# Side-chain swaps in a minibinder for a DUF4259 protein

The target was a DUF4259 domain-containing protein from unclassified Bacteroidota.

Target sequence: MTNSTFSNFESETTATFTEDLIVNGYGLIAIALETIIDDAENADIISCEEALLSSEIIAAATGNPAHDFPGDLLEWMHTHIPQGSAEHANLLEMREKAADAIDNIVTNSELRELWEDTNSFSEWFDAQVALQKRILE

Starting binder: MSVDEQIAAVEAELEVLRAEIESGEGTPKTRRRFDLLQVKLFRLRAIRTGDVARYLRERRAFRRR

Predicted complex (target, then binder):
Amino acid sequence: MTNSTFSNFESETTATFTEDLIVNGYGLIAIALETIIDDAENADIISCEEALLSSEIIAAATGNPAHDFPGDLLEWMHTHIPQGSAEHANLLEMREKAADAIDNIVTNSELRELWEDTNSFSEWFDAQVALQKRILE
Amino acid sequence: MSVDEQIAAVEAELEVLRAEIESGEGTPKTRRRFDLLQVKLFRLRAIRTGDVARYLRERRAFRRR
Repeated sequence: MTNSTFSNFESETTATFTEDLIVNGYGLIAIALETIIDDAENADIISCEEALLSSEIIAAATGNPAHDFPGDLLEWMHTHIPQGSAEHANLLEMREKAADAIDNIVTNSELRELWEDTNSFSEWFDAQVALQKRILE
Repeated sequence: MSVDEQIAAVEAELEVLRAEIESGEGTPKTRRRFDLLQVKLFRLRAIRTGDVARYLRERRAFRRR
């Protein structure tokens, strides 16, 4: 078992973005991914964290949620993005875009620069590669 | 809470944070909160208008500040 201290769910950015998703709807997931794809050069930390949370939601929609996926967000997904719905199908169609966003974030972004300066860079990087695999499986 | 009410609340908090920053009382946490709320405001305006292209332009300009 990997003993990772990193989580894509534990920042002020992800708390704020989660509140907005719950109040305003899942369409914010596509917008978060498009923000990274539209400006792939050195994306800011806020854009990266929003896109990684959105990618975790897409991984959960494929049946592969992170172990630390928040329970309130899973309840929100069961209500608003149930299996068999158009919303769920739309998230599955975004899997390749999410994988591309993750590639951009781990190769060239302000978030990568932040983690490169820490002793936890490899844990962060491996967590994002694992996220990408969970999305594509 | 409606999108217009959410916008008004965010605008009010941004004004308080801007005053703190301009007076020299801001901390790194003050600036981080200001940036998050600015991004939230861009998102709420995009929800209200449906103008995703404007949102993406605002986010690109924000990144370069």

Every structure and binding outcome here came from computation rather than experiment.

## K40R/R43H/R59K/R63L

According to the prediction, K40R/R43H/R59K/R63L made the binder far worse at holding the target. In the starting design, our first baseline, binder Lys40 and Arg43 formed salt bridges with target Asp20, and Arg43 also reached target Glu50. Binder Arg59 paired with target Asp44 and Glu50, and binder Arg63 with target Asp39. The variant had no reliable bound pose, perhaps because so much of this charge network changed at once.

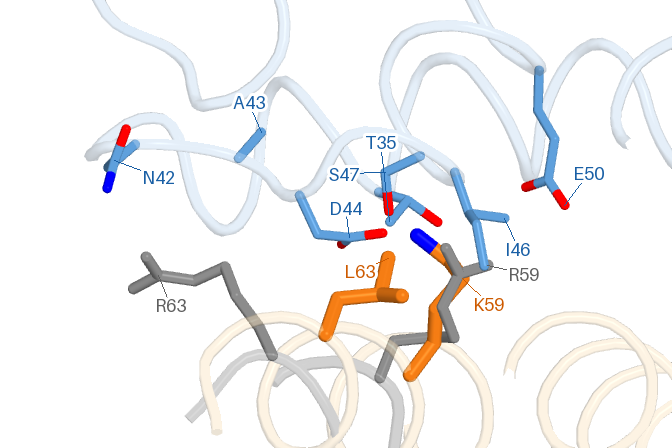
R63L and R59K are laid onto the baseline pose near target Asn42, Asp44 and Glu50, with old side chains gray, new ones orange and target residues blue. Only one of the repeated predictions is pictured each time, with dashes for its possible hydrogen bonds; a bond that most other predictions lack is treated as absent in the text.

## L36F/R59H

The sequence containing L36F/R59H was predicted to bind far more loosely. Leu36, on the binder's second helix, had nestled against target Glu12, Thr13 and Ile46. Phenylalanine may have crowded that spot, while a shorter, mostly neutral histidine would struggle to replace Arg59's salt bridges. The new pose was too uncertain to tell.

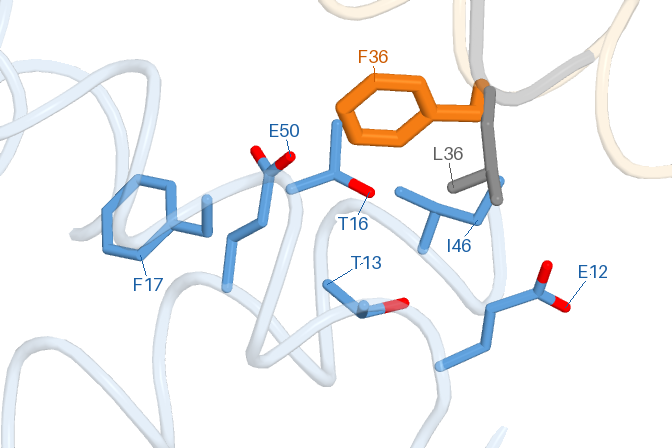
L36F is shown with target Glu12, Thr13, Thr16 and Ile46.

## D35P/L36Y/R59A/F62I

For the D35P/L36Y/R59A/F62I variant, the modelled interface bound far worse. Binder Asp35 and Phe62 had only grazed target Ile46. No dependable pose emerged, but we have several suspects: proline can break the second helix, tyrosine adds bulk at position 36, and alanine removes the charge at 59.

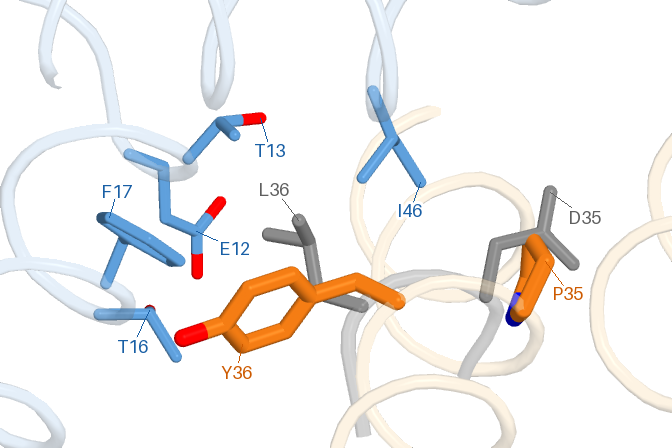
L36Y and D35P are overlaid on the baseline pose near target Thr13, Phe17 and Ile46.

## K40N/R43K/I47M/Y55P

The prediction had K40N/R43K/I47M/Y55P holding the target much less well. Binder Ile47 had rested on target Asn24 and Leu28, and binder Tyr55 on target Ile31. This design could not be placed confidently, plausibly because it altered both partners of target Asp20 and put a proline in the binder's third helix.

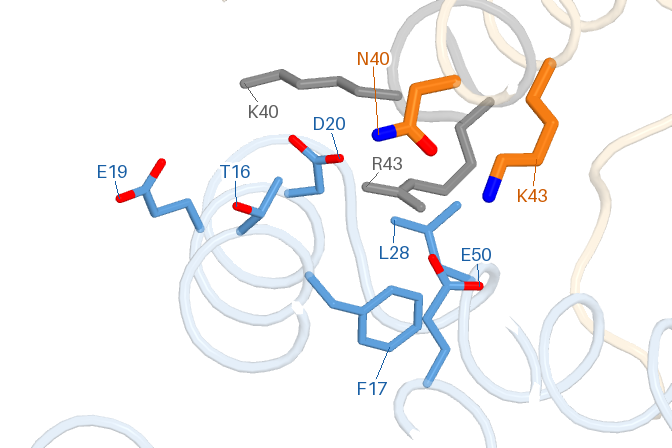
R43K and K40N are superimposed on the baseline pose beside target Asp20 and Glu50.

## R32I/V52L

With R32I/V52L, the sequence was computed to bind far more loosely. Binder Arg32 had made a hydrogen bond to target Thr13 and a salt bridge to target Glu49, neither possible for an isoleucine side chain. Binder Val52 had just brushed target Ile31. The new pose was uncertain, and either swap could have been responsible.

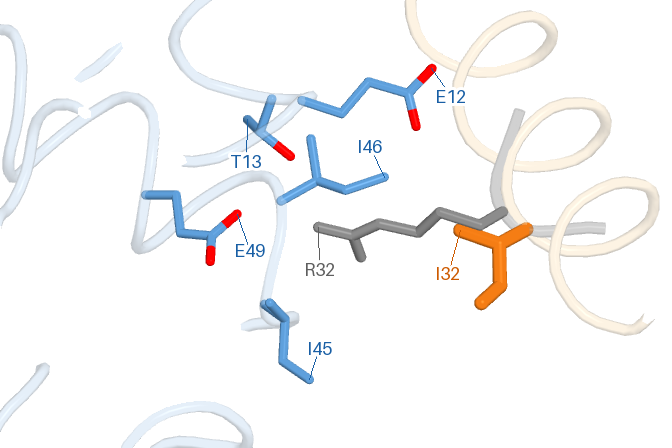
R32I is laid onto the baseline pose near target Thr13, Ile46 and Glu49.

## R32L/R33A

For R32L/R33A, the predicted interface bound far worse. Binder Leu32 leaned on target Glu12 in place of arginine's polar contacts, and binder Ala33 gave up the salt bridge to that same glutamate. Contacts also slipped elsewhere, including binder Val39 against target Ile46 and binder Arg59 against target Thr35, which suggests the whole binder sat less snugly.

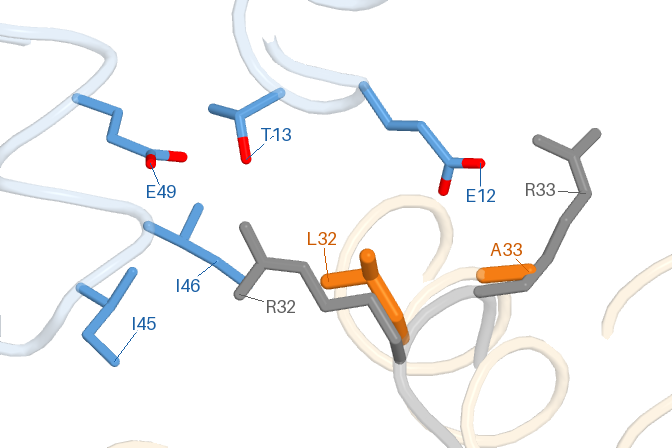
R32L and R33A appear with target Glu12, Thr13 and Glu49.

## A19E/G26A/I47A/R59Y

By the prediction, A19E/G26A/I47A/R59Y greatly weakened the binder's hold. Binder Ala19 and Gly26 had no stable target contacts. The likelier causes were trimming binder Ile47 away from target Leu28 and removing the charge at position 59, though there was no trustworthy pose to check.

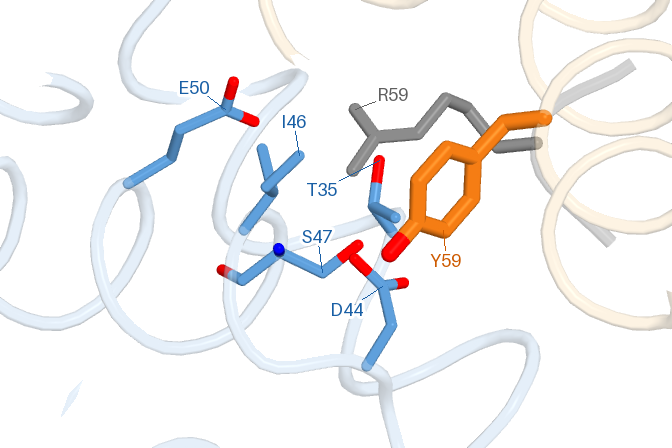
R59Y is overlaid on the baseline pose among target Asp44, Ser47 and Glu50.

## L56F/R59Y/R60K/F62W

The sequence carrying L56F/R59Y/R60K/F62W was expected to bind far more loosely. Binder Tyr59 hydrogen-bonded to target Asp39, Asp44 and Ser47, and binder Trp62 lay against Asp44. Target Asp38 kept its salt bridge, now with binder Lys60, but lost its contact with position 56.

So why the drop, with new contacts forming? Arg59's two salt bridges were gone, and binder Leu36 and Val39 had come away from target Ile46. The gains apparently did not cover those losses.

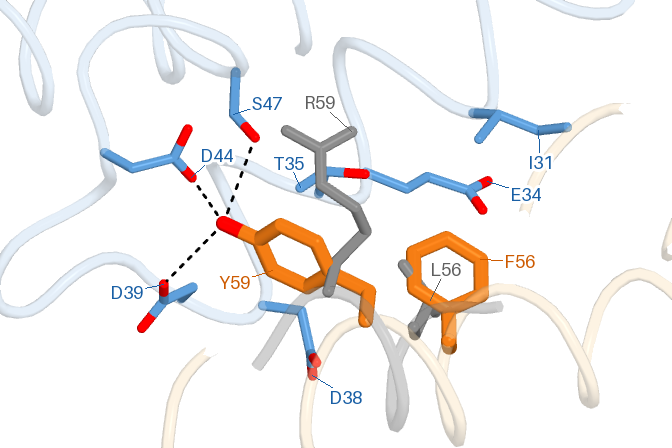
R59Y and L56F are shown with target Thr35, Asp38, Asp39, Asp44 and Ser47.

## Q6F/R59Y

For the Q6F/R59Y variant, the computed interface bound far worse. Gln6, on the binder's first helix, had hydrogen-bonded to target Asn24, which a phenyl ring cannot do, and position 59 again lost its charge. Either could explain why no convincing pose appeared. The starting design remained the baseline.

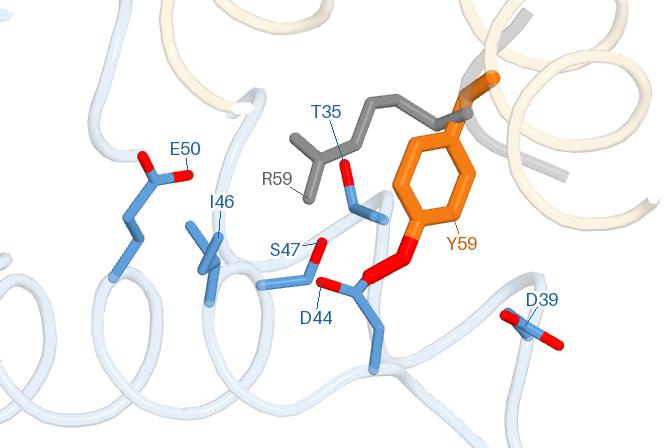
R59Y appears beside target Asp39, Asp44, Ser47 and Glu50.

## V3I/G26A

According to the prediction, V3I/G26A made the binder better at holding the target. Binder Ile3 only skimmed target Asn24, as valine had, and loop position 26 still made no steady contact. Elsewhere, binder Phe62 settled against target Ile46. The swapped residues' own contacts did not explain the gain, although alanine may have stiffened the loop. Both swaps entered the baseline.

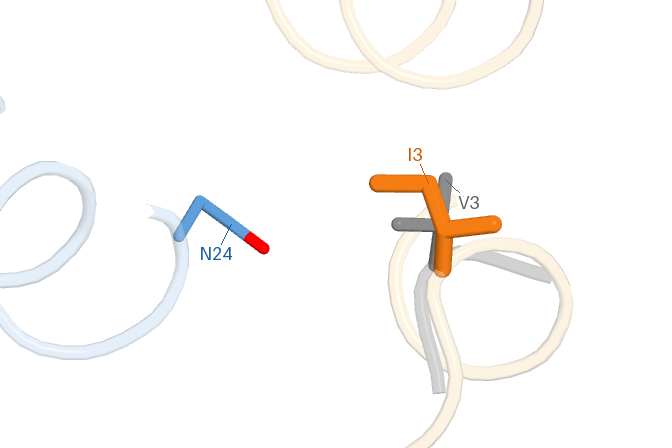
V3I is shown near target Asn24.

## K40L/R43F/L44Y/L56H

The sequence containing K40L/R43F/L44Y/L56H was predicted to bind far more loosely than this new baseline. Binder Leu44 had grazed target Asn24, and binder Leu56 had lain across target Glu34, Thr35 and Asp38. The pose was unresolved, but two greasy side chains at 40 and 43 probably made poor partners for target Asp20, whose carboxylate is costly to bury unpaired.

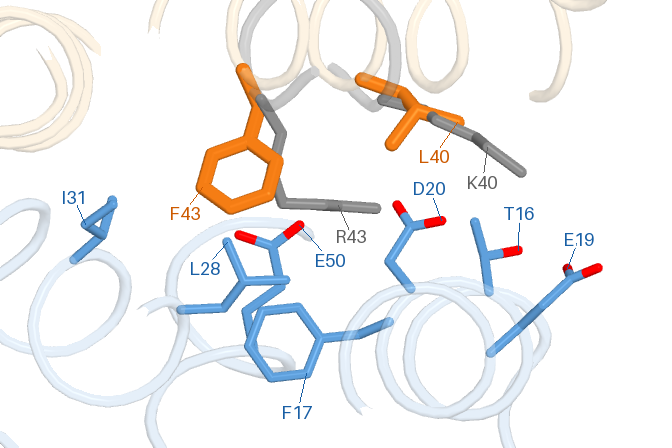
R43F and K40L are laid onto the baseline pose near target Phe17, Asp20 and Glu50.

## A9E/V52T/L56F

For A9E/V52T/L56F, the modelled interface bound worse. Binder positions 9 and 52 had no lasting target contact before or after. Binder Phe56 kept leucine's contacts with target Glu34 and Thr35 but missed Asp38.

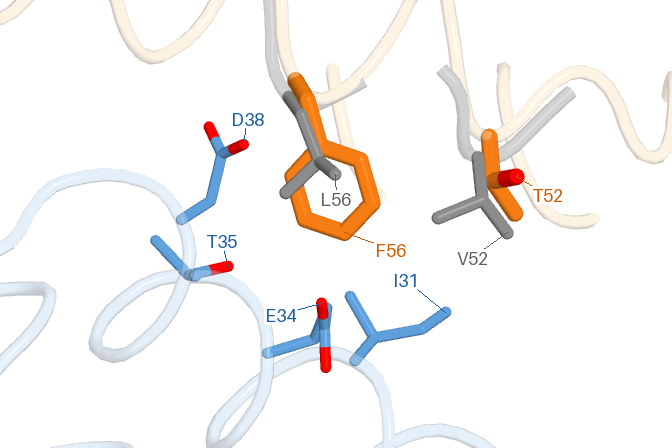
L56F and V52T appear with target Ile31, Glu34, Thr35 and Asp38.

## V52T/L56F

V52T/L56F was also predicted to leave the binder worse at holding the target, so the drop did not require A9E. Binder Phe56 again missed target Asp38. Packing was also lost between binder Arg59 and target Thr35, and between binder Phe62 and target Ile46.

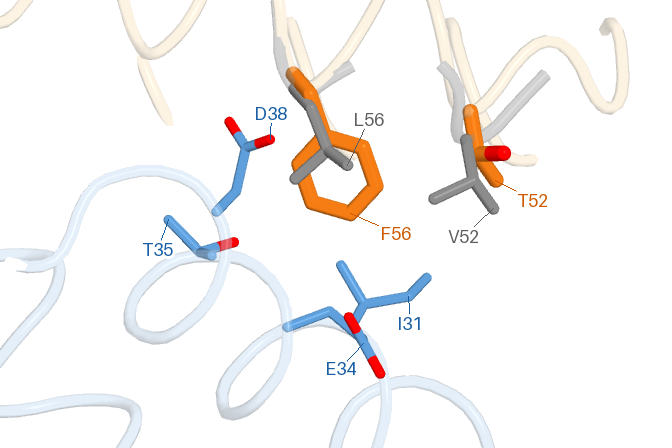
Target Ile31, Glu34, Thr35 and Asp38 are drawn around L56F and V52T.

## S2T/L56F

With S2T/L56F, the sequence was computed to bind more loosely. Binder position 2 stayed out of the interface. Notice that Phe56 did reach target Asp38 here, so missing it could not explain all three results. Binder Arg59 and Phe62 again lost packing, hinting that the shared phenylalanine fitted this baseline awkwardly.

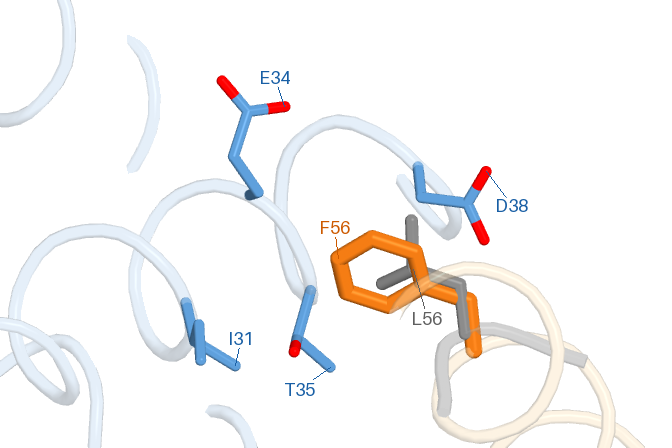
L56F is shown against target Ile31, Glu34, Thr35 and Asp38.

## A9E/R32F/R54A/F62M

For the A9E/R32F/R54A/F62M variant, the predicted interface bound better. In the baseline, binder Arg32 no longer held its original polar contacts. Phe32 now lay against target Ile46, while binder position 62 let go of that residue on becoming methionine. Binder Leu36 also gained target Thr16, and binder Val52 gained target Ile31.

A ring at 32 may have covered the hydrophobic Ile46 well, but no swap was isolated, and positions 9 and 54 could have acted without touching the target. All four joined the baseline.

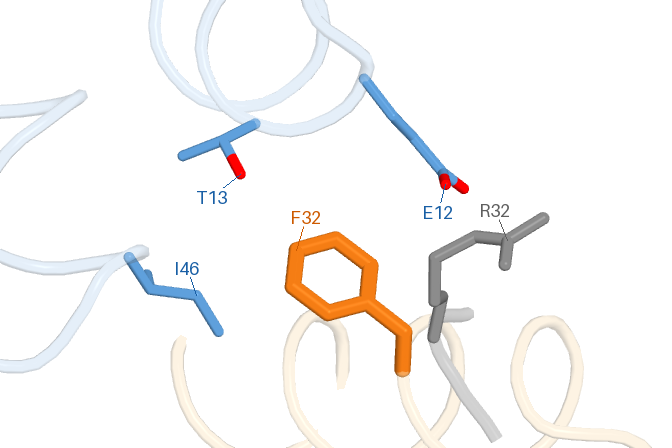
R32F appears with target Glu12, Thr13 and Ile46.

## L56F/R57E

According to the prediction, L56F/R57E made the binder far worse at holding the target. Binder Leu56 had covered target Glu34, Thr35 and Asp38, while binder Arg57 had no steady partner. Reversing a charge near that acidic stretch might have caused repulsion, but with no reliable pose this remained a guess.

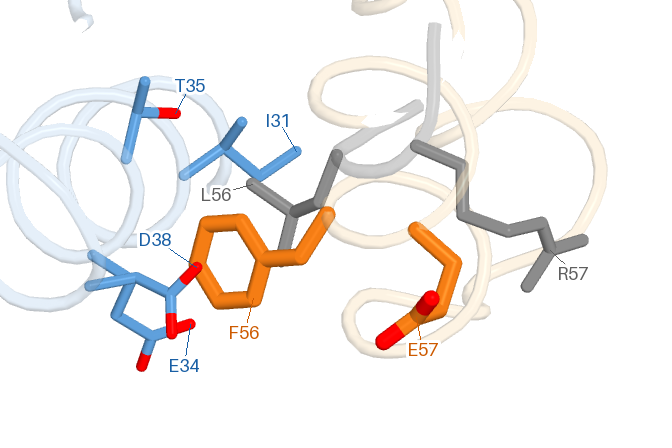
L56F and R57E are shown with target Glu34, Thr35 and Asp38.

## F32Y/L36T/R43N

The sequence containing F32Y/L36T/R43N was expected to bind far more loosely. Binder Phe32 and Leu36 had shared target Ile46, and both became more polar. Asparagine at 43 lacked the length and charge to bridge target Asp20 and Glu50. Any of these changes could account for the poorly defined pose.

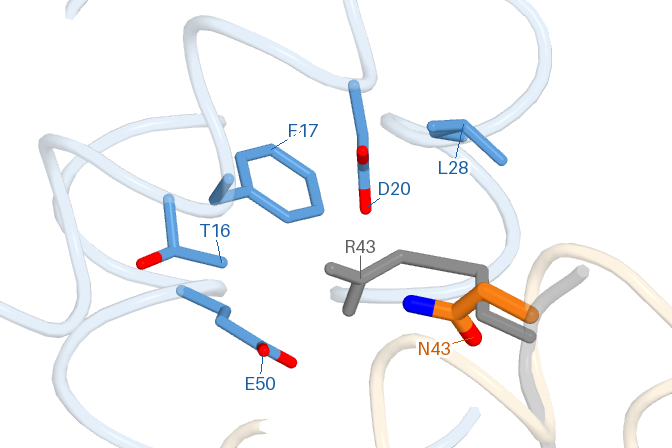
R43N is overlaid on the baseline pose near target Asp20, Leu28 and Glu50.

## R33Y/K40G/V52L/R60K

For R33Y/K40G/V52L/R60K, the computed interface bound far worse. Binder Arg33, Lys40 and Arg60 had paired with target Glu12, Asp20 and Asp38, respectively, and binder Val52 had touched target Ile31. The design found no firm placement. Two of those charges were gone, and glycine may have loosened the second helix.

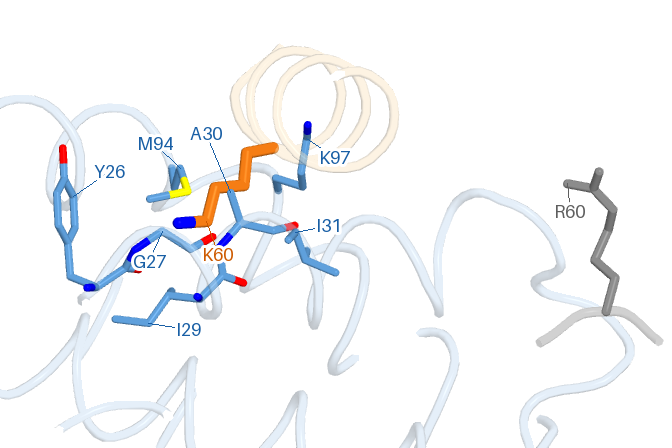
R60K is laid onto the baseline pose, with target Tyr26, Ile31, Met94 and Lys97 among the residues drawn.

## V52T/L56F/R63N

The prediction had V52T/L56F/R63N holding the target better. Binder Thr52 eased away from target Ile31, while binder Phe56 reached it and kept target Glu34, Thr35 and Asp38. Binder Asn63 gave up arginine's salt bridges to target Asp39 and Asp44 but retained the hydrogen bond to the backbone of target Asn42. Binder Phe32 also gained target Ile45.

Remember that V52T/L56F had lost on an earlier baseline. Perhaps the smaller residue at 63 let the third helix settle differently, but the four swaps adopted in between could also have mattered. All three swaps were kept.

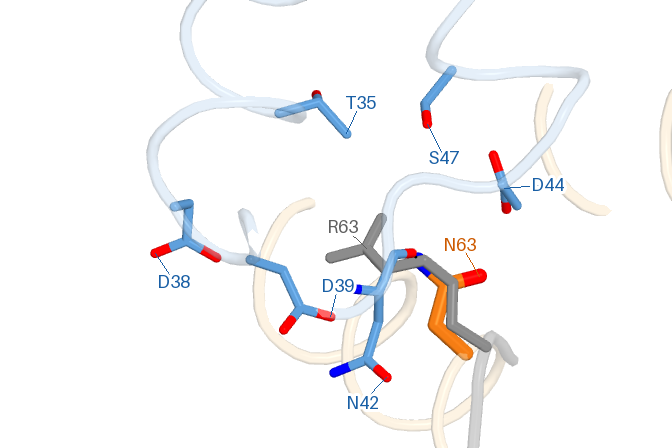
R63N is shown with target Asp39, Asn42, Asp44 and Ser47.

## The accumulated swaps

That last design was the best overall, carrying V3I/A9E/G26A/R32F/V52T/R54A/L56F/F62M/R63N. It was predicted to bind far better than the start, with a confidently modelled interface.

Final binder: MSIDEQIAEVEAELEVLRAEIESGEATPKTRFRFDLLQVKLFRLRAIRTGDTAAYFRERRAMNRR

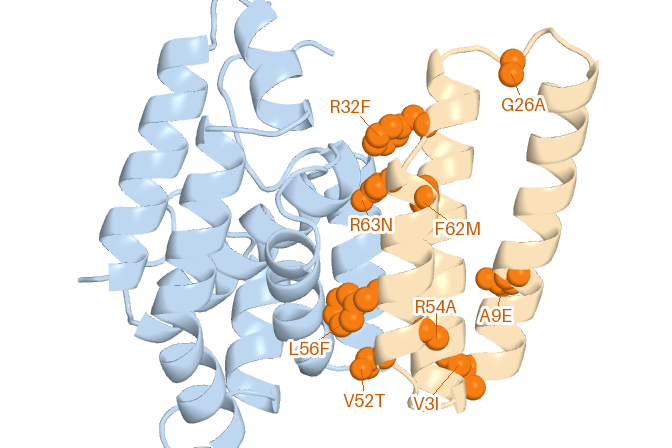
The final complex is shown with the target pale blue, the binder pale orange and side chains that differ from the start as orange spheres.

## What this target wants

So what should we take away? The predictions favored long, positive side chains facing the target's acids: binder Arg33 at target Glu12, Lys40 at Asp20, Arg43 at Asp20 and Glu50, Arg59 at Asp44, and Arg60 at Asp38. Every design that changed one of these fared far worse, though always with other swaps present.

Between the charges, they favored hydrophobic packing. Binder Phe32, Leu36 and Val39 surrounded target Ile46, binder Ile47 covered target Leu28, and binder Tyr55 and Phe56 met target Ile31. At the edges, the neutral amides of binder Gln6 and Asn63 supplied hydrogen bonds.

They argued against designs with proline in a contact helix, an aromatic or threonine at 36, or an acid at 57. And phenylalanine at 56 depended on its company: it was favored only with Thr52 and Asn63, in a binder that already carried Phe32.